# A minibinder against ABHD11: reading the interface one side chain at a time

The starting design is a 68-residue minibinder that lays two helices against the sn-1-specific diacylglycerol lipase ABHD11, on a surface made largely of loops.

Target sequence: MKLNFKKVGEGKPLVILHGLFGSADNWFSIAKELEKNYTLYLVDQRNHGDSPHSNVWDYDVMVEDLKELLDQEGLGKVYLMGHSMGGKTAMNFAVTYPERVEKLIVADIAPRYYPVHHQVILKGLNSLQLQNISSRKEADDELAKTIKEPSIRQFLLKSLGRDSAGFSWKINLPVITQNIENVGVALEEGQIYKGPTLFLAGANSDYIRQKDLPGILEFFPEYELEFIANAGHWLHAEQPLAVVEAIRRFIN

Starting binder sequence: MEEVYAALSAIYRELYSEWEATNNRIMSAKGAREEPDPADLQRLDDLEAIMEGVVKLRRAVKRIIAAQ

A model of the two together, with the target as the first chain:
């Protein structure tokens, strides 16, 4: 499907894929720091942001969406980065189309299977009756009944759009809810990307565990691992400048 | 094949409930700055392997349904 994206800057092509419930906008401030040396493609994946919605939602089709974007933009080989769900898309893309990826950056996700633990977030989002809300503050107050962390609610509410007809979700919430287990699917055994790969882990995150490293090595023999101090899972929001510096060091 | 998909989904929900209980015990021990019970660590690994298998089966059934 034809994905929406924001194109920023001039230079080497760097494609950035957001995580679950995110959008291209999550990466705009990082893109502004990099725009002088890179042409950044900040992608809305299917069922997110301003990209089309579909009932088919798994990494196989998300990989093909990215391939279509690269082909449409005349890009042969790119630097590719993804966070969380976007990291799974990026890893699956790199092992499927290794000739299209110059270097890979994976933010706070491993190739292993992840049991879905988003039930609280999905419960909160699905309980929000958009017709009864007149402001983002009311939306936040309602989410706070289920989701206790203010920073998580702020992130989620960035997908709450408003027009003359009222509030609506930019994410395809019904399809995401029905297919949430697809987000945690592992890479298939026997696949390999031999190019330079950087795994970024939040120092306060438990997404990449010590026991995950042998599996990472099997898929990505040229991987490096870097920890971002004072960051959890949303490392690009919590420590954006450290993430910018890690990207600069690794790509250049 | 829809009935098979629904049965696998029910199995996954049961496994997830057990995984969640096991994970909560591990997180509670870590919050108290204690070592998690080794049996809980093993149980979590075993549950994750089984759950991954169920997801793979559900995806295969979904492909069969889509081809009809």

On binder helix 1, Tyr12 hydrogen-bonds to target Tyr113, Tyr16 lies against target Val116 and Gln119, and Trp19 rests on target Pro115. On helix 2, Met51, Glu52 and Val55 gather around the same Tyr113. This helix also carries the salt bridges, with binder Asp45, Glu48, Arg58 and Arg59 pairing with target Lys211, Arg209, Glu181 and Asp60, respectively. Farther along, binder Lys62 hydrogen-bonds to target Asn179.

All structures and binding changes here come from computational prediction, not from lab measurement. Each variant is made from the best design so far, the incumbent, and compared with it.

## Around the target's Tyr113–Gln119 stretch

Tyr16→Phe leaves predicted affinity about the same. The tyrosine hydrogen-bonds to target Gln119 and the backbone of Val116. Phenylalanine loses those bonds but still lies against both residues, and against target His117 too. The hydroxyl appears dispensable, but removing it gains nothing, so the starting design remains the incumbent.

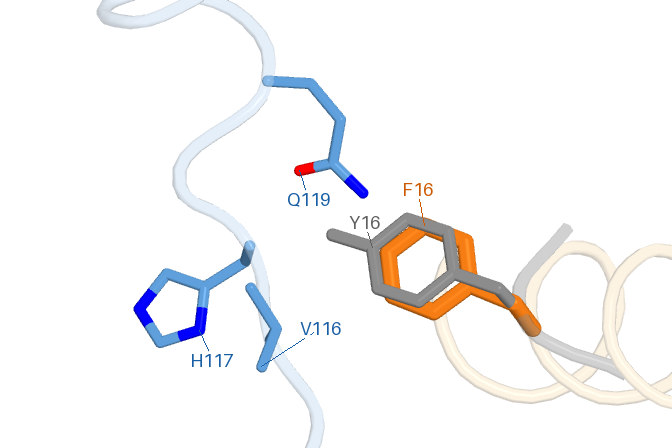
Tyr16→Phe, with the old side chain in gray, the new one in orange, and target Val116, His117 and Gln119 in blue. These views use one predicted model apiece and draw its polar contacts as dashes; the discussion ignores those that don't recur across predictions.

Met51→Tyr is a much poorer predicted binder. Methionine sits against target Tyr113, whereas the variant cannot be placed reliably on the target, so its contacts are unknown. A flexible thioether may fit beside that ring in a way that a broader, stiffer aromatic cannot.

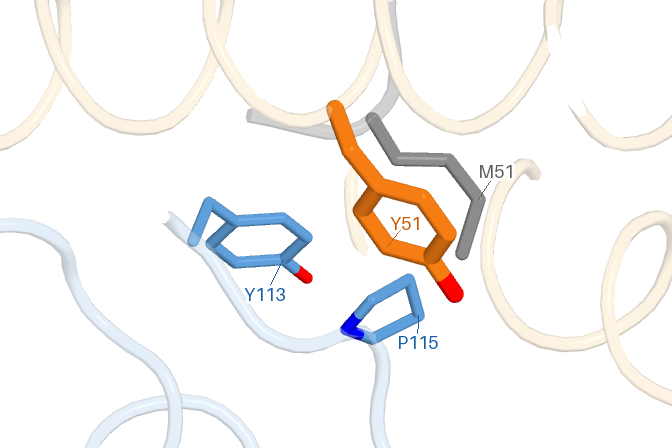
Met51→Tyr beside target Tyr113 and Pro115.

With Glu48→Met, predicted affinity decreases. Glutamate both leans on target Pro115 and forms a salt bridge with target Arg209. The variant's binding geometry is uncertain, but although methionine could in principle supply the packing, it has no charge to offer the arginine.

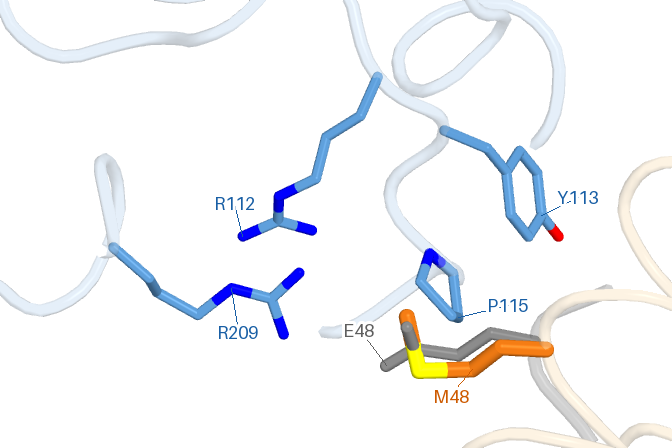
Glu48→Met among target Arg112, Tyr113, Pro115 and Arg209.

Tyr12→Phe makes no appreciable difference to predicted affinity. The hydrogen bond to target Tyr113 disappears, and the remaining ring only grazes that residue and target Glu181. This suggests that the bond contributes little, as is common for polar groups that water can satisfy equally well.

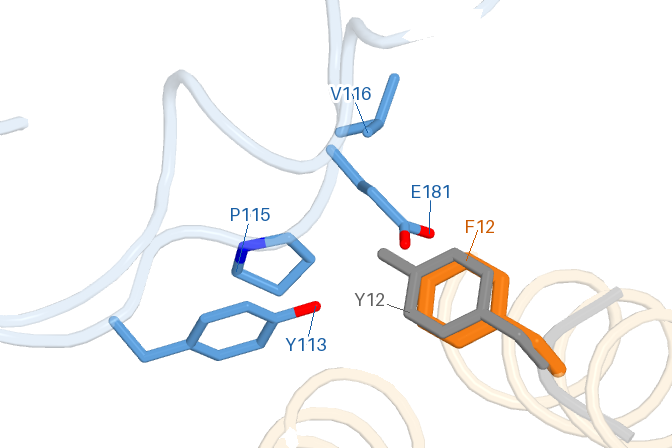
Tyr12→Phe with target Tyr113, Pro115, Val116 and Glu181.

## The charged flanks and the Pro115 patch

Arg59→Trp is predicted to destabilize the complex. Arginine pairs with target Asp60 and lies across target Val185, and no dependable arrangement emerges with tryptophan. Either the lost charge or the bulky indole could be responsible, and this variant alone cannot separate them.

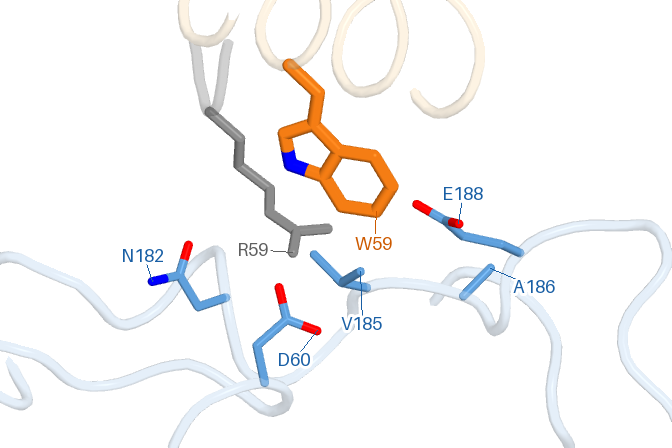
Arg59→Trp near target Asp60, Asn182 and Val185.

Predicted affinity decreases sharply with Trp19→Val. The indole covers target Pro115, a favorable kind of pairing in which the proline ring presents its C–H groups to an aromatic surface. The modelling does not settle on a position for the variant, but valine is probably too short to provide the same cover.

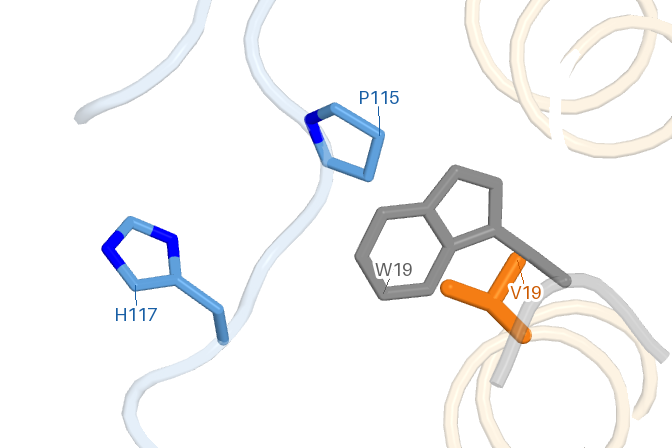
Trp19→Val next to target Pro115 and His117.

Glu48→Trp gives a far poorer predicted binder. The carboxylate that pairs with target Arg209 is gone, and there is no trustworthy model of what takes its place. Any extra surface that tryptophan might offer target Pro115 apparently fails to compensate, and its bulk may add to the cost.

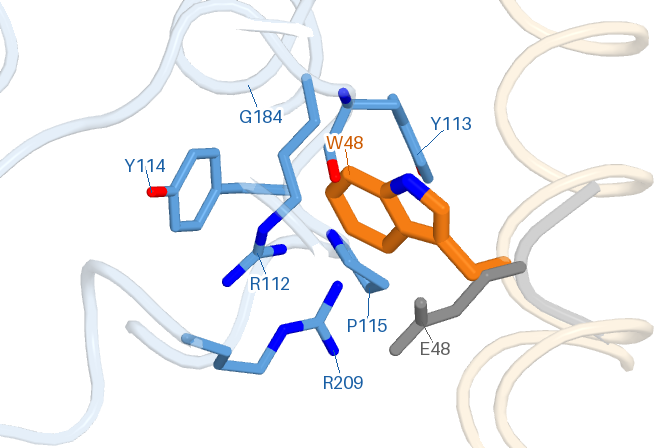
Glu48→Trp, laid onto the earlier design's pose, with target residues including Tyr113, Pro115 and Arg209.

For Asp45→Gly, predicted affinity is lower. Aspartate forms a salt bridge with target Lys211, while the glycine variant has no well-defined placement. Glycine removes the charge and also tends to loosen a helix, so both effects may contribute.

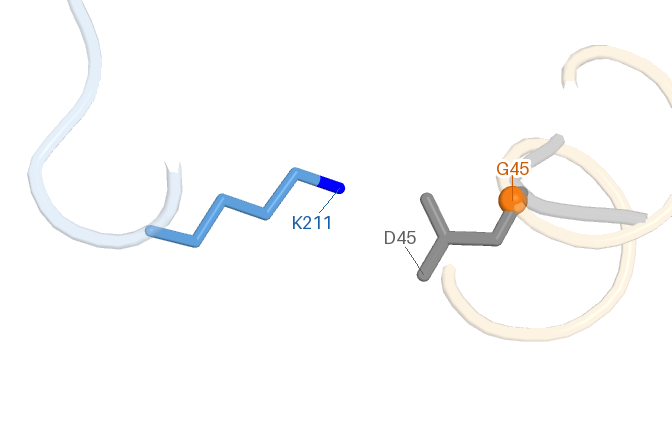
Asp45→Gly opposite target Lys211.

Glu48→Tyr is predicted to destabilize the complex severely. Its contacts cannot be read with confidence, but the likely explanation resembles that for tryptophan: a large neutral ring is no substitute for an acid that fits against target Pro115 and reaches target Arg209.

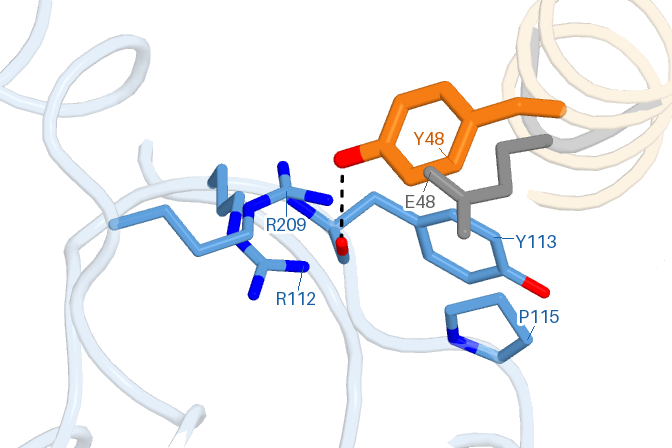
Glu48→Tyr with target Arg112, Tyr113, Pro115 and Arg209.

## The contacts at target Val116 and Val185

Tyr16→Leu is about as good a predicted binder as the incumbent. Leucine gives up the tyrosine's hydrogen bonds and its contact with target Gln119, and only brushes target Val116. Since so much contact can go without a clear penalty, this position probably bears little of the load.

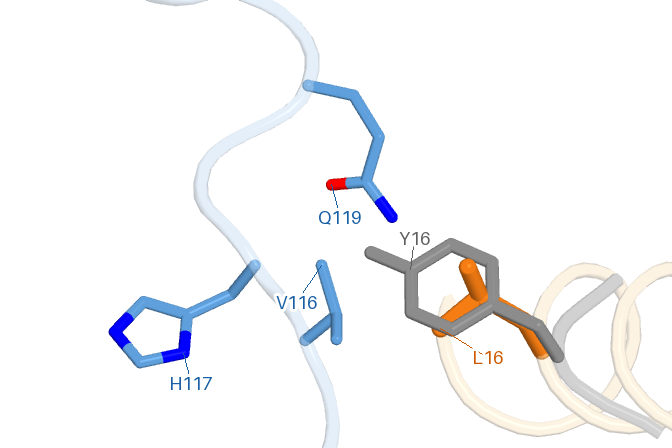
Tyr16→Leu beside target Val116, His117 and Gln119.

With Tyr16→Trp, predicted affinity is again essentially unchanged. Like tyrosine, tryptophan hydrogen-bonds to the backbone of target Val116 and rests against target Gln119, though it keeps none of the other contacts. The site seems to have room for quite different side chains without rewarding any of those tried, and Tyr16 stays.

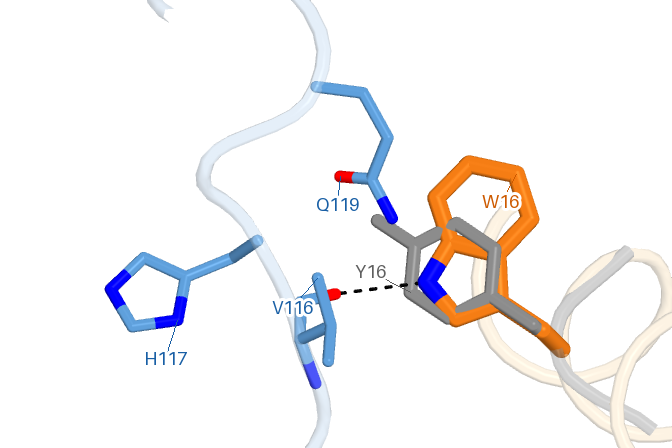
Tyr16→Trp alongside target Val116, His117 and Gln119.

Arg59→Leu has little effect on predicted affinity. The salt bridge to target Asp60 is lost, and leucine makes only glancing contact with target Asn182 and Val185. This helps interpret Arg59→Trp: both changes remove the charge, so tryptophan's penalty more likely comes from its size or shape.

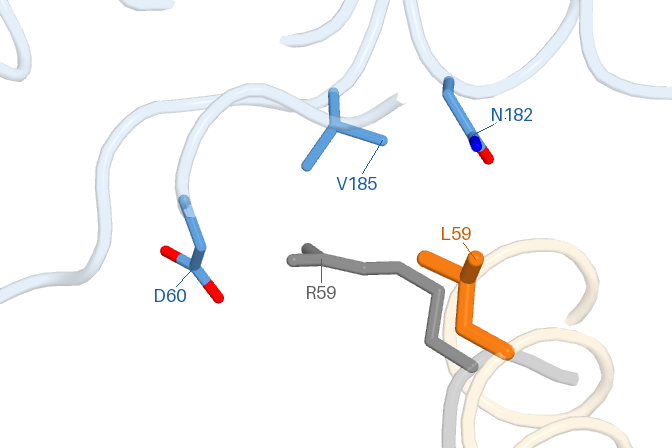
Arg59→Leu near target Asp60, Asn182 and Val185.

## The acidic side chains of helix 2

Asp45→Glu is a poorer predicted binder. The negative charge that pairs with target Lys211 is retained, yet the variant's position on the target is uncertain. Because glutamate is a good helix former, backbone flexibility cannot readily explain both this result and the glycine one. A reasonable inference is that aspartate holds the charge at a suitable distance.

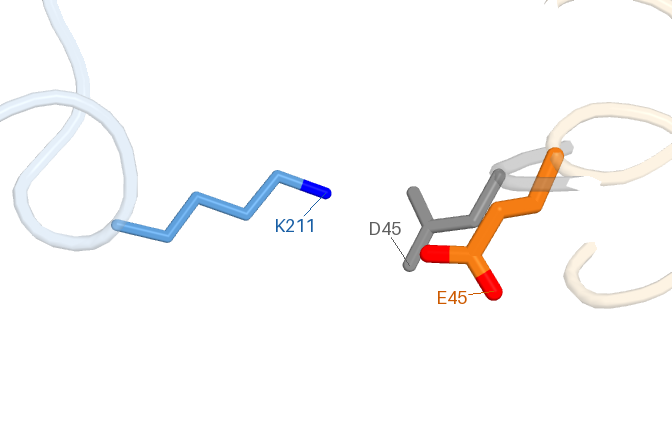
Asp45→Glu opposite target Lys211.

Predicted affinity is far lower with Glu48→Lys. The change puts a positive charge where an acid had paired with target Arg209, in a region that also contains target Arg112. Repulsion is a plausible cause, although no reliable structure is available to show it.

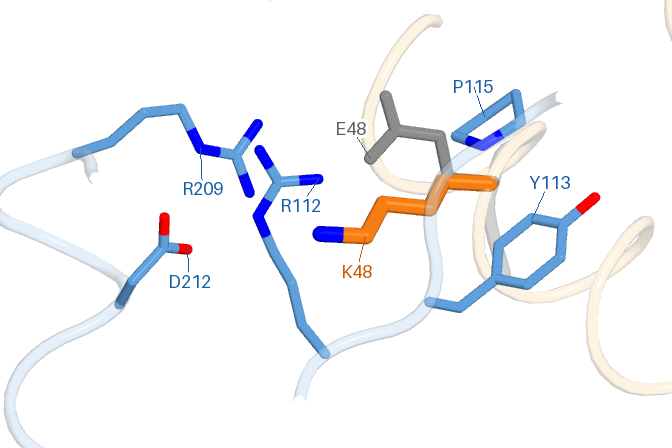
Glu48→Lys, laid onto the earlier design's pose, with target Arg112, Tyr113, Pro115, Arg209 and Asp212.

Glu48→Gln is predicted to destabilize the complex strongly. Although it yields no firm binding geometry, it is an informative comparison: glutamine has nearly the shape of glutamate but cannot form a salt bridge with target Arg209. Every replacement tried here removes the negative charge and does worse, which points to the carboxylate. The contacts do not explain why methionine costs less than the others.

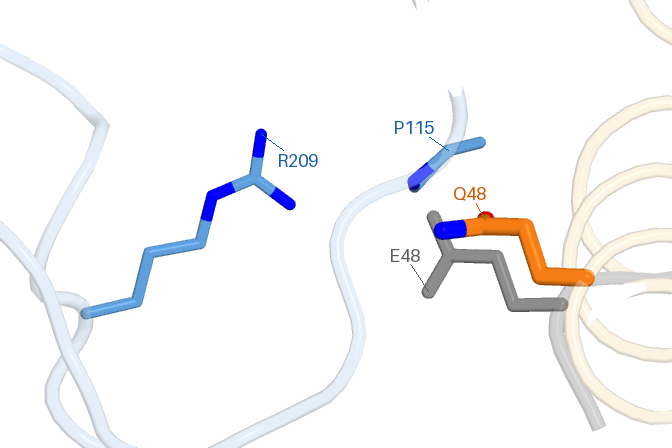
Glu48→Gln next to target Pro115 and Arg209.

Glu52→Leu makes a much poorer predicted binder. Glutamate lies against target Tyr113 with no salt bridge to the target, so leucine might seem an easy fit, but the variant finds no convincing placement. The known contact does not account for so large a loss. The incumbent is still the starting design.

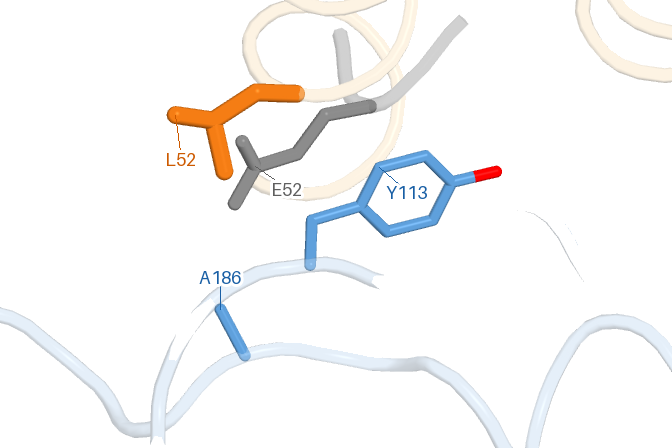
Glu52→Leu with target Tyr113 and Ala186.

## Facing target Asp206 and Glu181

With Leu44→Arg, predicted affinity increases greatly. Leucine has no consistent contact with the target, whereas arginine reaches target Asp206 to form a salt bridge and lies against target Arg209. That brings like charges close together, but guanidinium groups can stack, especially with acids nearby to offset the repulsion.

Other contacts appear as well: binder Lys30 also pairs with target Asp206, binder Trp19 meets target His117, and binder Asp45 settles against target Lys211. The gain plausibly comes from engaging an unused acid on the target, along with a closer fit around it. This variant becomes the incumbent, and Arg44 is carried forward.

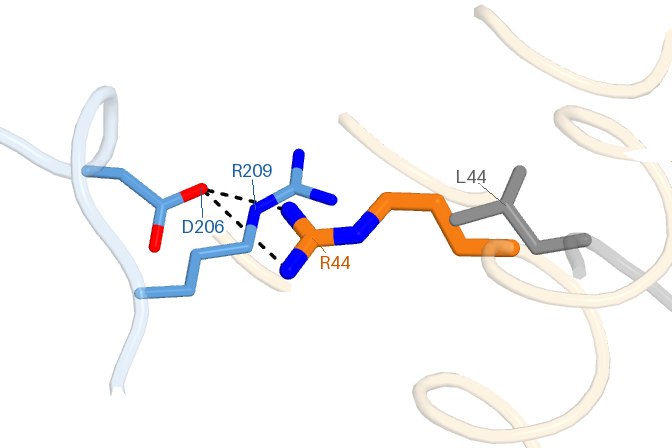
Leu44→Arg beside target Asp206 and Arg209.

Arg58→Met, made on the Arg44 design, is a much better predicted binder. Arginine forms a salt bridge with target Glu181, while methionine simply rests against that residue. Glu181 gains other partners, a hydrogen bond from binder Tyr5 and a contact with binder Val55, and binder Lys62 adds a hydrogen bond to the backbone of target Gln178. In exchange, binder Tyr16 loses its bond to the target Val116 backbone and its packing against Gln119, and binder Trp19 no longer touches target His117.

One reading is that the smaller, neutral methionine lets this part of the binder sit more snugly on the target helix, which outweighs the lost ion pair. The losses at Tyr16 would be cheap, judging from the earlier variants there. Met58 is kept in the new incumbent.

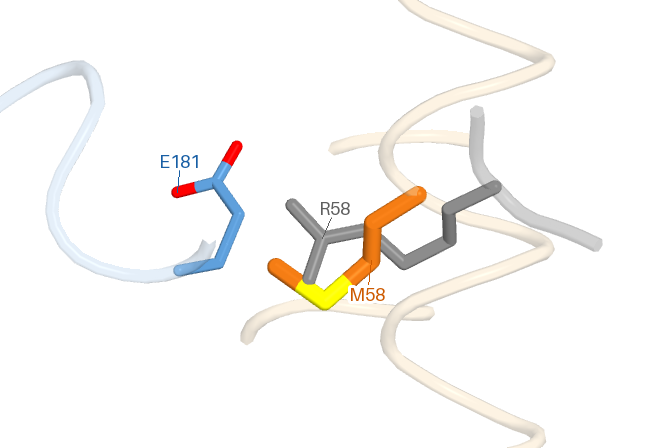
Arg58→Met against target Glu181.

## What the target wants from a binder

The best design overall is Leu44→Arg + Arg58→Met, a far better predicted binder than the start, with a confidently modelled interface.

Final binder sequence: MEEVYAALSAIYRELYSEWEATNNRIMSAKGAREEPDPADLQRRDDLEAIMEGVVKLMRAVKRIIAAQ

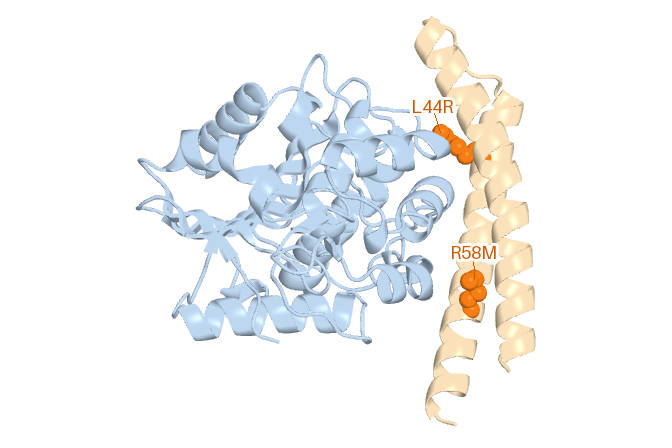
The whole final complex, with the target in pale blue, the binder in pale orange, and the changed side chains Arg44 and Met58 as orange spheres.

At the center, the predictions favor close cover of target Tyr113 and Pro115. On the binder, that means a large aromatic at position 19, a flexible methionine at 51 and glutamate at 52. Each was tested against only one alternative, but valine, tyrosine and leucine, respectively, all bring large predicted losses.

Beside this patch, they favor charges matched to the target: binder Glu48 for Arg209, the short Asp45 for Lys211, and Arg44 for Asp206, which binder Lys30 also engages. Avoid neutral or positive side chains at 48, and glycine or the longer acid at 45. Opposite target Glu181, however, the preference is for methionine over arginine at binder position 58, with binder Tyr5 and Lys62 supplying that acid's polar partners in the final model.

Binder positions 12, 16 and 59 are more forgiving, at least in the starting design. The predictions accept phenylalanine at 12, an aromatic or leucine at 16, and arginine or leucine at 59, where they disfavor the bulkier tryptophan.